# Mutating a minibinder against a bacterial RNA pyrophosphohydrolase

The starting design was a 76-residue minibinder with a highly charged N-terminal tail and two helices joined by a loop. It sat against a mostly helical surface of a bacterial RNA pyrophosphohydrolase. All the structures described here, and all the gains, losses and ties, were computed rather than measured.

Target sequence: MFKQKEIYRPNVGIIIINTEGNLMWCRRKNHDGWQFPQGGIDENESPIEAAIREVEEETGLAEQDLNFIWESKSWFFYDVPKERRNNYFIGKNKFIGQRQKWFLAEIKSGHEKNINLSKNLPIEFDDFIWVTYWYPLREVVSFKKEVYRELLIELLPKYIEIKK

Starting binder: RRRRRRRRRDDDDDDEDDEFYEIIDLIEELEDKVAELLEKDQPPGPAGTGSVSDDILTEALYKLVKAQQKVEELIE

Backbone model:
Amino acid sequence: MFKQKEIYRPNVGIIIINTEGNLMWCRRKNHDGWQFPQGGIDENESPIEAAIREVEEETGLAEQDLNFIWESKSWFFYDVPKERRNNYFIGKNKFIGQRQKWFLAEIKSGHEKNINLSKNLPIEFDDFIWVTYWYPLREVVSFKKEVYRELLIELLPKYIEIKK
Amino acid sequence: RRRRRRRRRDDDDDDEDDEFYEIIDLIEELEDKVAELLEKDQPPGPAGTGSVSDDILTEALYKLVKAQQKVEELIE
């Protein structure tokens, strides 16, 4: 079942939701698309530790700005097209894509002012907008669409619960 | 009346578990179809209100996911 794990880079994704029920949708600095915050899991990290670190690195939101309220049951796998594969990857163990755990985090009331996309270098995102639930599925790059579909289906009961 | 389904490779004859997994597979197919309709919808904007059809499809999808969860409880 997971013999292929070794060719997928372990990664986390984080969906940040505000008090209005909208999701944080971020523009990559080099203008090659919009996405949710995401990043690699370091050798000594649990997925939740990586999620907390990546959110702070990429958005400036610290753990105290957020309530992490959901972790996916699934690992989600996507292949990266060969032309986009990792130019930084020199060596024997080449990844063909990523395997991701996903988290939902609520931003605390009044803490949106703590968003600072320039807090840590290098800058990952240069803009963000708050979007409705299905907007990311429509707009994400094609090779991530199946993951985003399955992710948003799995998340949906939790999202409905918190919107009340 | 009746009738036996085709056997799997193993000698395990517990057809109830097979039927529950078949139901889950069908629900997952329906979930994917509804999500594909949501993917194709073109709402007024990224941060505005969703369309009425988005709300209806979202509720339908939610009910499918809840039904799937209920069937999964029977397997445990």
């Amino acid at each position: 079942m997971f013999k292929q794990k070794e060719i997928y880079r372990p990664n986390v994704g984080i969906i940040i939701i505000n008090t209005e029920g909208n999701l944080m949708w971020c523009r990559r600095k080099n203008h090659d698309g919009w996405q949710f915050p995401q990043g690699g899991i370091d050798e000594n990290e649990s997925p939740i530790e990586a999620a907390i670190r990546e959110v702070e690195e990429e958005t400036g939101l610290a753990e105290q700005d957020l309530n992490f309220i959901w972790e996916s049951k699934s690992w989600f796998f996507y292949d990266v097209p060969k032309e986009r594969r990792n130019n930084y990857f020199i060596g024997k163990n080449k990844f063909i894509g990523q395997r991701q755990k996903w988290f939902l985090a609520e931003i605390k009331s009044g803490h949106e002012k703590n968003i600072n996309l320039s807090k840590n270098l290098p800058i990952e995102f240069d803009d963000f907008i708050w979007v409705t639930y299905w907007y990311p599925l429509r707009e994400v790059v094609s090779f991530k669409k199946e993951v985003y579909r399955e992710l948003l289906i799995e998340l949906l009961p939790k999202y409905i619960e918190i919107k009340k | 009346r009746r009738r036996r389904r085709r056997r799997r490779r193993d000698d395990d004859d517990d057809d109830e578990d097979d039927e529950f997994y078949e139901i889950i597979d069908l629900i997952e197919e329906l979930e994917d179809k509804v999500a594909e309709l949501l993917e194709k919808d073109q709402p007024p904007g990224p941060a505005g209100t969703g369309s009425v059809s988005d709300d209806i499809l979202t509720e339908a999808l939610y009910k499918l996911v809840k039904a799937q969860q209920k069937v999964e409880e029977l397997i445990e």

In the text below, residues numbered above 100 belong to the target and the rest to the binder. On the first helix, E31 and A35 rested against I153, L38 met W134, and E39 formed salt bridges with K145 and R149. In the loop, D41 and P43 engaged R138, while P46 lay against I129 and Y135. The second helix paired D54 with R138 and laid T58, L61, Y62 and V65 along a hydrophobic patch made of W134, I153, L156, P157 and I160.

## D14S, E36R and S53T

The mutant carrying D14S, E36R and S53T behaved as an improved binder in the predictions and became the running best. Positions 14 and 53 had no lasting contact with the target before or after. On the first helix, E36 had only grazed R149, whereas R36 lay against it, and nearby D32 gained a salt bridge to R149. Arginines can stack despite their like charges, especially beside an acid, which may explain the gain, though the mutations were not tested separately.

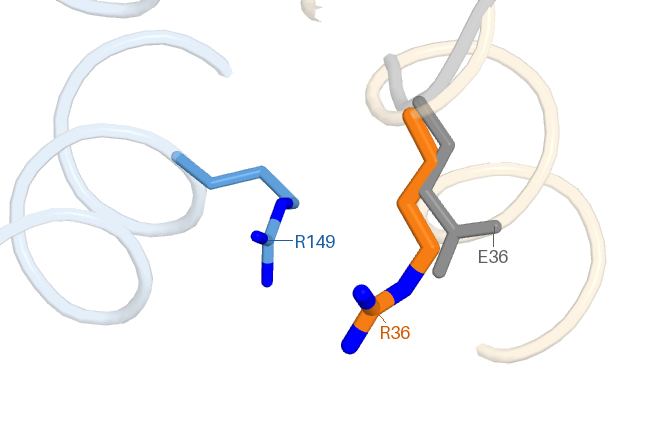
E36R beside the target's R149, with the old side chain in gray, the new one in orange and target residues in blue. Each close-up shows one of several predicted models, with close polar atoms joined by dashes; the text counts only contacts that most of the models share.

## R1Q, D32N and Y62M

With R1Q, D32N and Y62M, the binder was expected to hold the target far less tightly than the running best. It could not be placed reliably, so its contacts are unknown. The mutations removed the charge that D32 offered R149 and the ring that Y62 spread over L156, P157 and I160, and either loss could have mattered.

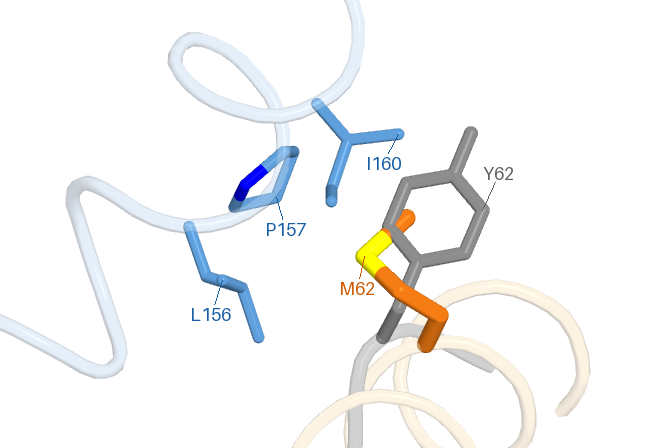
Y62M with the target's L156, P157 and I160.

## P46M and Y62M

The predicted effect of P46M with Y62M was to weaken binding. In the loop, P46 had touched I129, V131 and Y135 and shared a main-chain hydrogen bond with T132, and M46 kept none of this. M62 reached L156 but not P157 or I160. New contacts from A47 to Y135 and from R1 to E146 apparently did not compensate.

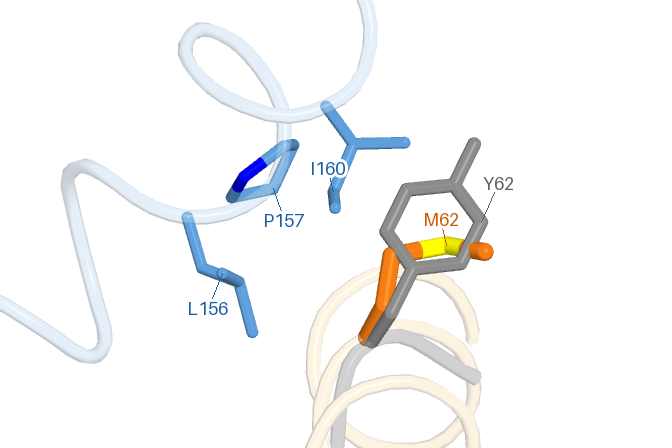
Y62M near L156, P157 and I160 of the target.

## D32Y, P46L and Y62L

Combining D32Y, P46L and Y62L gave a binder computed to be about equivalent to the running best, and it was not kept. Y32 leaned on R149 in place of the salt bridge. L46 lost the proline's contacts, and A47 again met Y135. Unlike methionine, L62 still covered L156, P157 and I160, which suggests that covering this patch mattered more than having an aromatic ring.

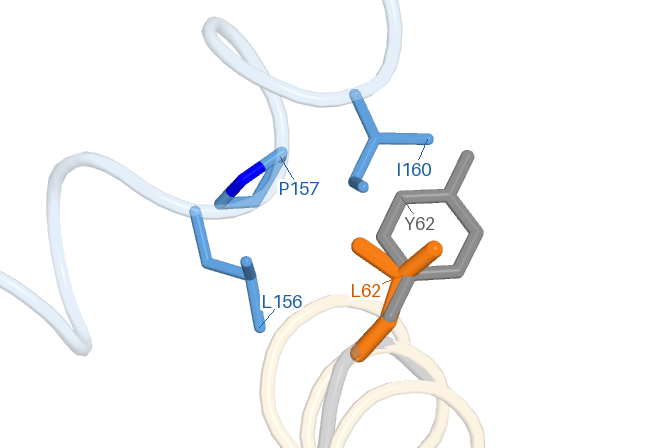
Y62L against the target's L156, P157 and I160.

## G48K and K66L

The G48K and K66L mutant may well bind more tightly, according to the model, and it became the new running best. G48 had only brushed T132, while K48 made a backbone hydrogen bond to it, and D41 regained one to R138. On the second helix, L66 met P157 as the lysine had, but offered that nonpolar ring an uncharged neighbor. A steadier loop or a better hydrophobic match could each account for the gain.

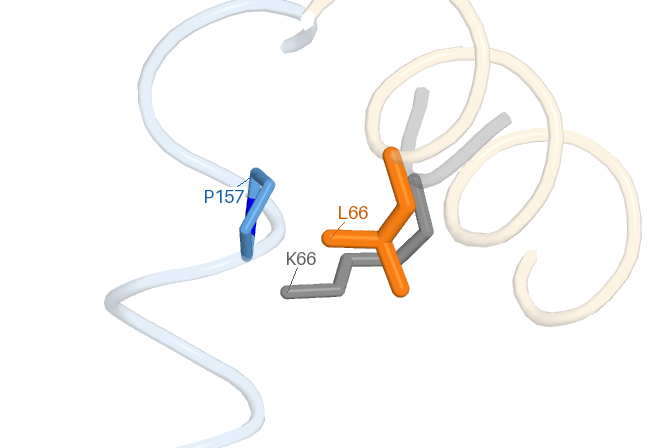
K66L next to the target's P157.

## L38V and E39L

Together, L38V and E39L sharply weakened predicted binding. V38 retained the contact with W134 and the backbone hydrogen bond to R138. L39 touched L137 and R138 but could not replace the glutamate's salt bridges to K145 and R149. A35 and L61 also lost I153, and R36 lost R149, as though the helices had shifted.

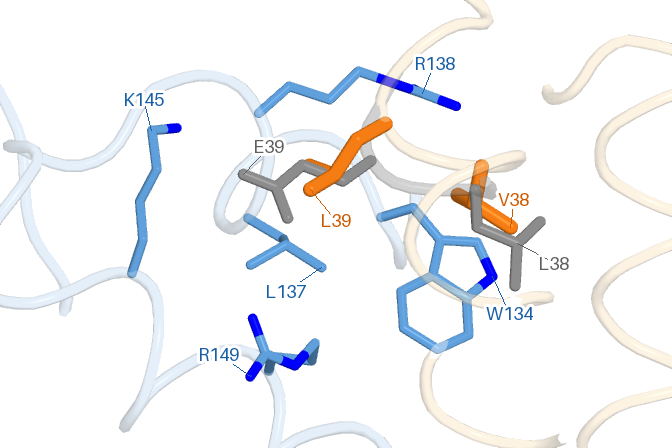
E39L and L38V among the target's W134, L137, R138, K145 and R149.

## R1G and L30A

The R1G and L30A mutant was modelled as a match for the running best, which stayed in place. By this stage R1 formed a salt bridge with E146, whereas G1 only skimmed E146 and E150. Position 30 stayed clear of the target either way. A salt bridge from the tip of a presumably mobile tail seemed to be worth little.

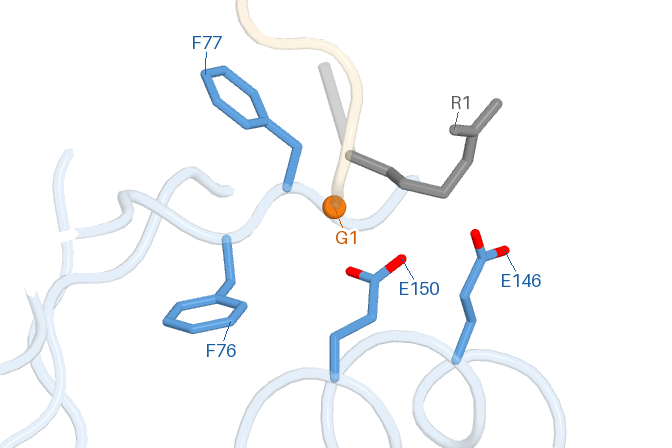
R1G with the target's F76, F77, E146 and E150.

## K48R, Y62S and Q69E

With K48R, Y62S and Q69E, the predicted hold on the target was looser. R48 preserved the backbone hydrogen bond to T132, and position 69 remained at the fringe of P157. The clearest change was at 62, where the small, polar serine reached only L156, leaving the likely explanation that too little of the hydrophobic patch was covered.

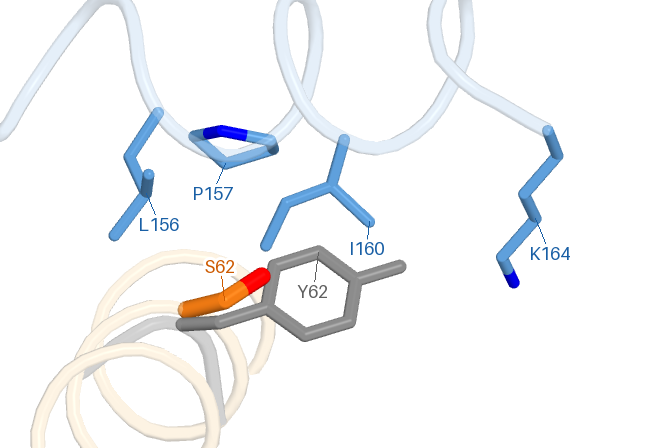
Y62S with the target's L156, P157, I160 and K164.

## T49K, E59Q and Q69H

T49K, E59Q and Q69H left computed binding about as it was, and none was carried forward. All three new side chains were peripheral, with K49 glancing off T132, Q59 off I160 and H69 off P157. K48 lost its hydrogen bond and L66 its contact with P157, so neither interaction appeared indispensable.

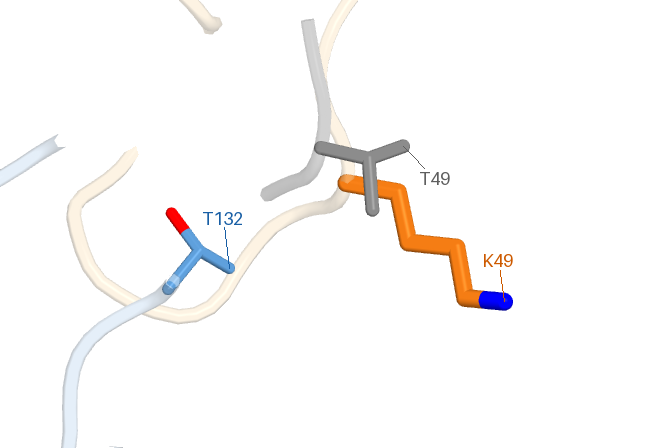
T49K beside the target's T132.

## R5L and R36E

The R5L and R36E mutant behaved as a compromised binder in the model. Position 5 was away from the target with either residue, and the restored E36 failed to engage R149. Charge alone would have favored glutamate here, so the result supports the idea that R36 contributed to the earlier gain, although R5L may also have played a part.

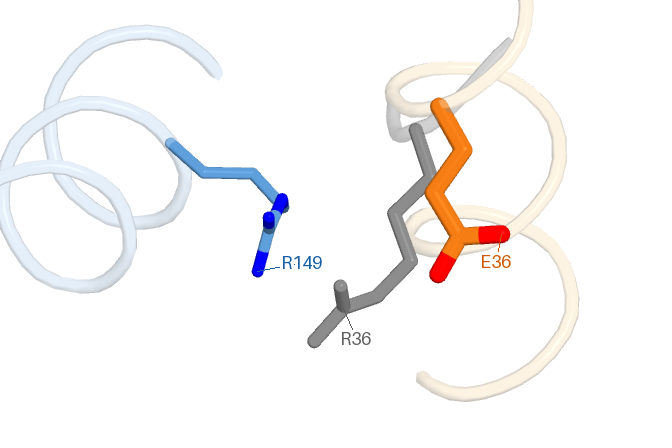
R36E near the target's R149.

## E39Y and V65F

A binder with E39Y and V65F was predicted to bind much more weakly, and no trustworthy arrangement emerged for it. Tyrosine could not supply the negative charge that E39 had presented to K145 and R149. Phenylalanine may also have been too bulky for the spot where V65 met P157.

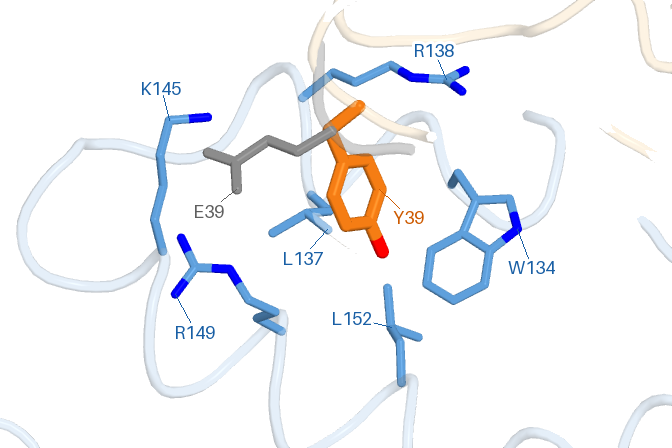
E39Y, laid onto the earlier design's pose, with the target's W134, L137, R138, K145, R149 and L152.

## E31Y and L66H

E31Y with L66H caused a large drop in predicted binding. Y31 still touched I153, but H66 came away from P157. The D32–R149 and E39–K145 salt bridges disappeared, along with the K48 hydrogen bond. Perhaps the larger ring at 31 unseated the first helix, though its effect cannot be separated from the histidine's.

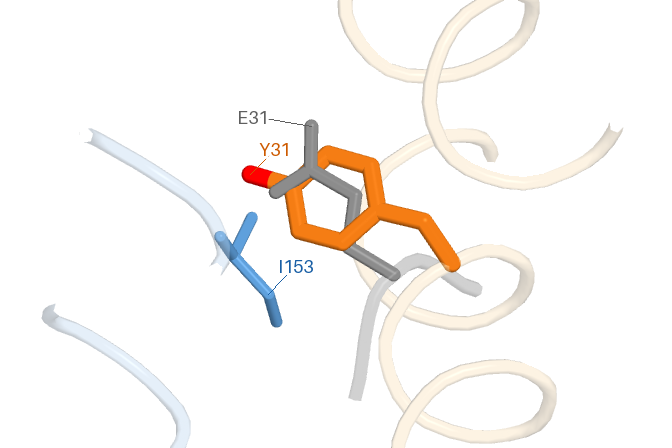
E31Y against the target's I153.

## D32P and V65A

The D32P and V65A mutant was computed to be a severely compromised binder. P32 gave up the salt bridge and only grazed R149 and I153. Tyrosine had been tolerated here without that bridge, so proline's tendency to distort a helix is a more plausible cause. The smaller A65 still reached P157, but L66 no longer did, and E39 lost K145.

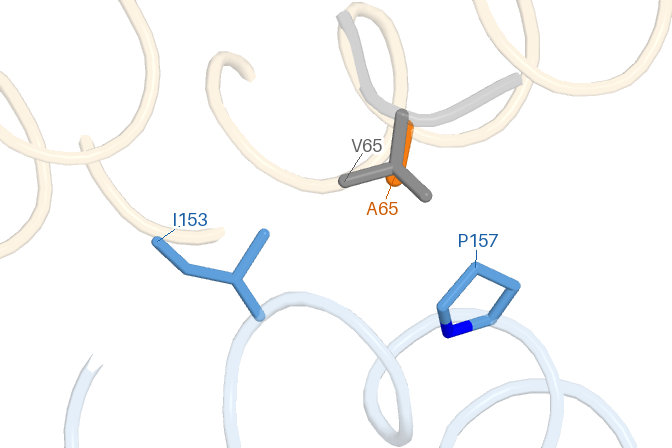
V65A with the target's I153 and P157.

## E31D and T49V

With E31D and T49V, the binder was expected to bind less tightly than the running best. D31 kept the contact with I153, though aspartate has less nonpolar surface to offer and is a poorer helix former. In the loop, V49 lost threonine's faint contact with T132, and K48 lost its hydrogen bond. These modest changes did not single out a cause.

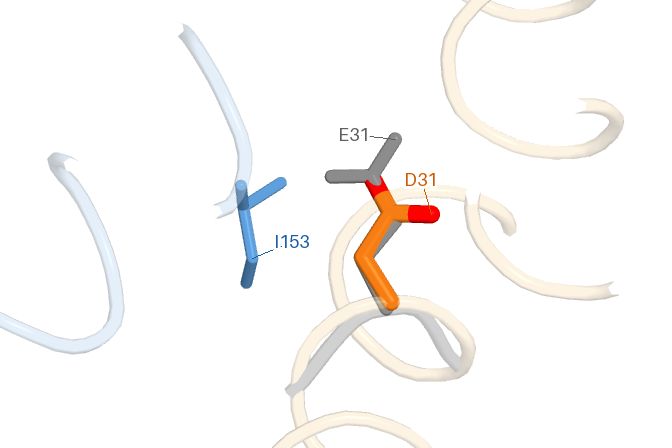
E31D next to the target's I153.

## E39F and P46F

The modelled effect of E39F and P46F was to weaken binding greatly. F39 touched L137 but made neither salt bridge, and F46 left the target. Q42 picked up R138, but D41 lost its backbone hydrogen bond there, P43 its contact, and R36 its hold on R149. Since losing the proline had been tolerated once, the missing charge at 39 was the stronger suspect.

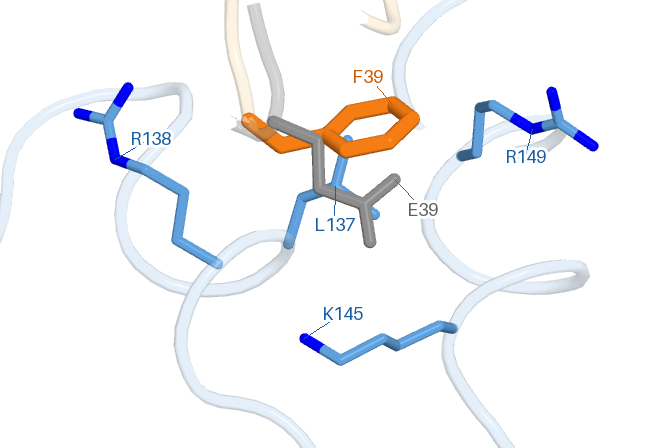
E39F with the target's L137, R138, K145 and R149.

## R1S, D41L and Y62K

The mutant with R1S, D41L and Y62K came out as a poorer binder in the predictions. S1 gave up E146, a loss that had been harmless with glycine. L41 lost both the salt bridge and the hydrogen bond that D41 made to R138, while P43 and K48 also let go. K62 reached L156 and I160 but missed P157, and brought a charge to a nonpolar surface.

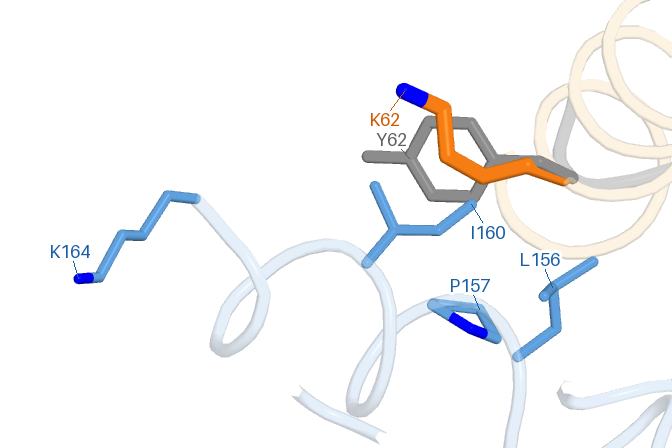
Y62K with the target's L156, P157, I160 and K164.

## R1A and L61M

With R1A and L61M, predicted affinity fell far below that of the running best. A1 lost E146, while M61 touched the same W134, I153 and L156 as the leucine. On the other helix, however, D32 and R36 lost R149 and A35 lost I153. Given the earlier tolerance at position 1, the branched shape of L61 may have been important for seating both helices.

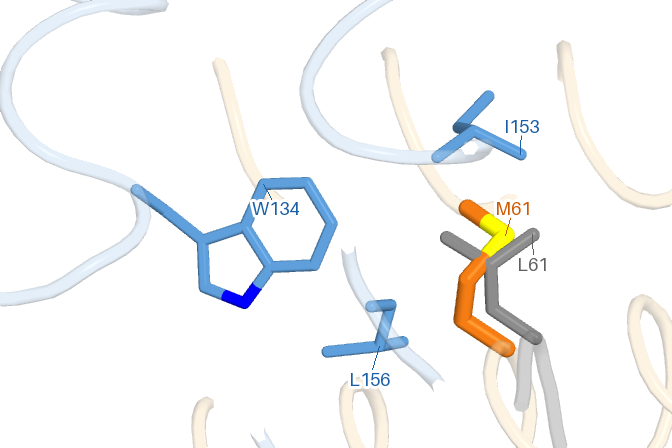
L61M among the target's W134, I153 and L156.

## R2Q and L38K

R2Q and L38K weakened computed binding drastically, leaving no dependable model of the complex. R2 had made no regular contact with the target, whereas L38 had rested on W134. Lysine there would put a positive charge against that ring and near R138, which makes it the likelier cause.

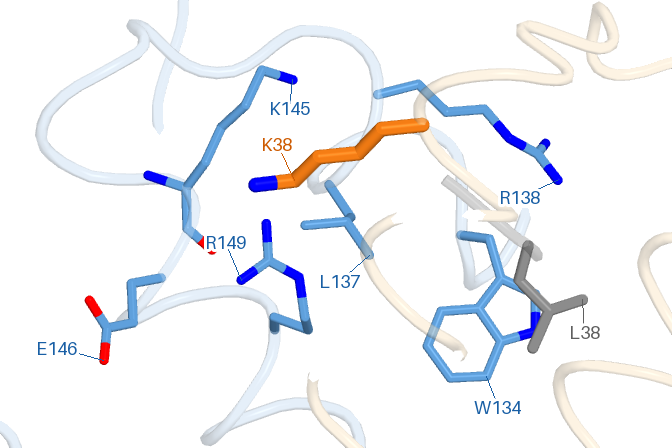
L38K, laid onto the earlier design's pose, with the target's W134, L137, R138, K145, E146 and R149.

## The final design and what this target wants

The best design overall carried D14S, E36R, G48K, S53T and K66L. It was predicted to bind far better than the starting design, with a confidently modelled interface.

Final binder: RRRRRRRRRDDDDSDEDDEFYEIIDLIEELEDKVARLLEKDQPPGPAKTGSVTDDILTEALYKLVLAQQKVEELIE

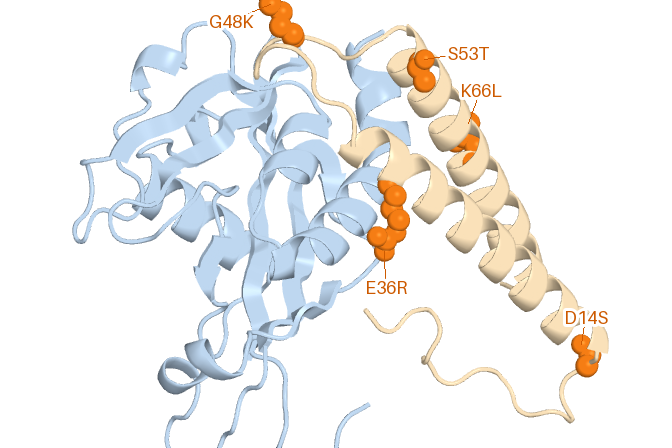
The whole final complex, with the target in pale blue, the binder in pale orange and side chains that differ from the start as orange spheres.

The predictions favor a close-fitting hydrophobic face over W134, I153, L156, P157 and I160. That means leucine at binder positions 38 and 61, tyrosine or leucine at 62, valine at 65 and probably leucine at 66, with E31 beside I153. Because mutations always came in groups, each of these preferences is an inference.

Next to that face, the predictions favor acids for the target's basic residues. The clearest case is E39, between K145 and R149, since every mutant that replaced it fared far worse. D41 and D54 paired with R138, and D32 joined R36 around R149. The loop met T132 through P46 and K48, although both of those contacts could be lost without a clear penalty, as could the tail's salt bridge to E146.

The changes to avoid, on these predictions, are removing the charge at 39, putting a charge at 38, placing a small or polar residue at 62 and introducing proline into the first helix. Even mild-looking swaps, such as methionine at 61 or 62, deserve caution on this surface.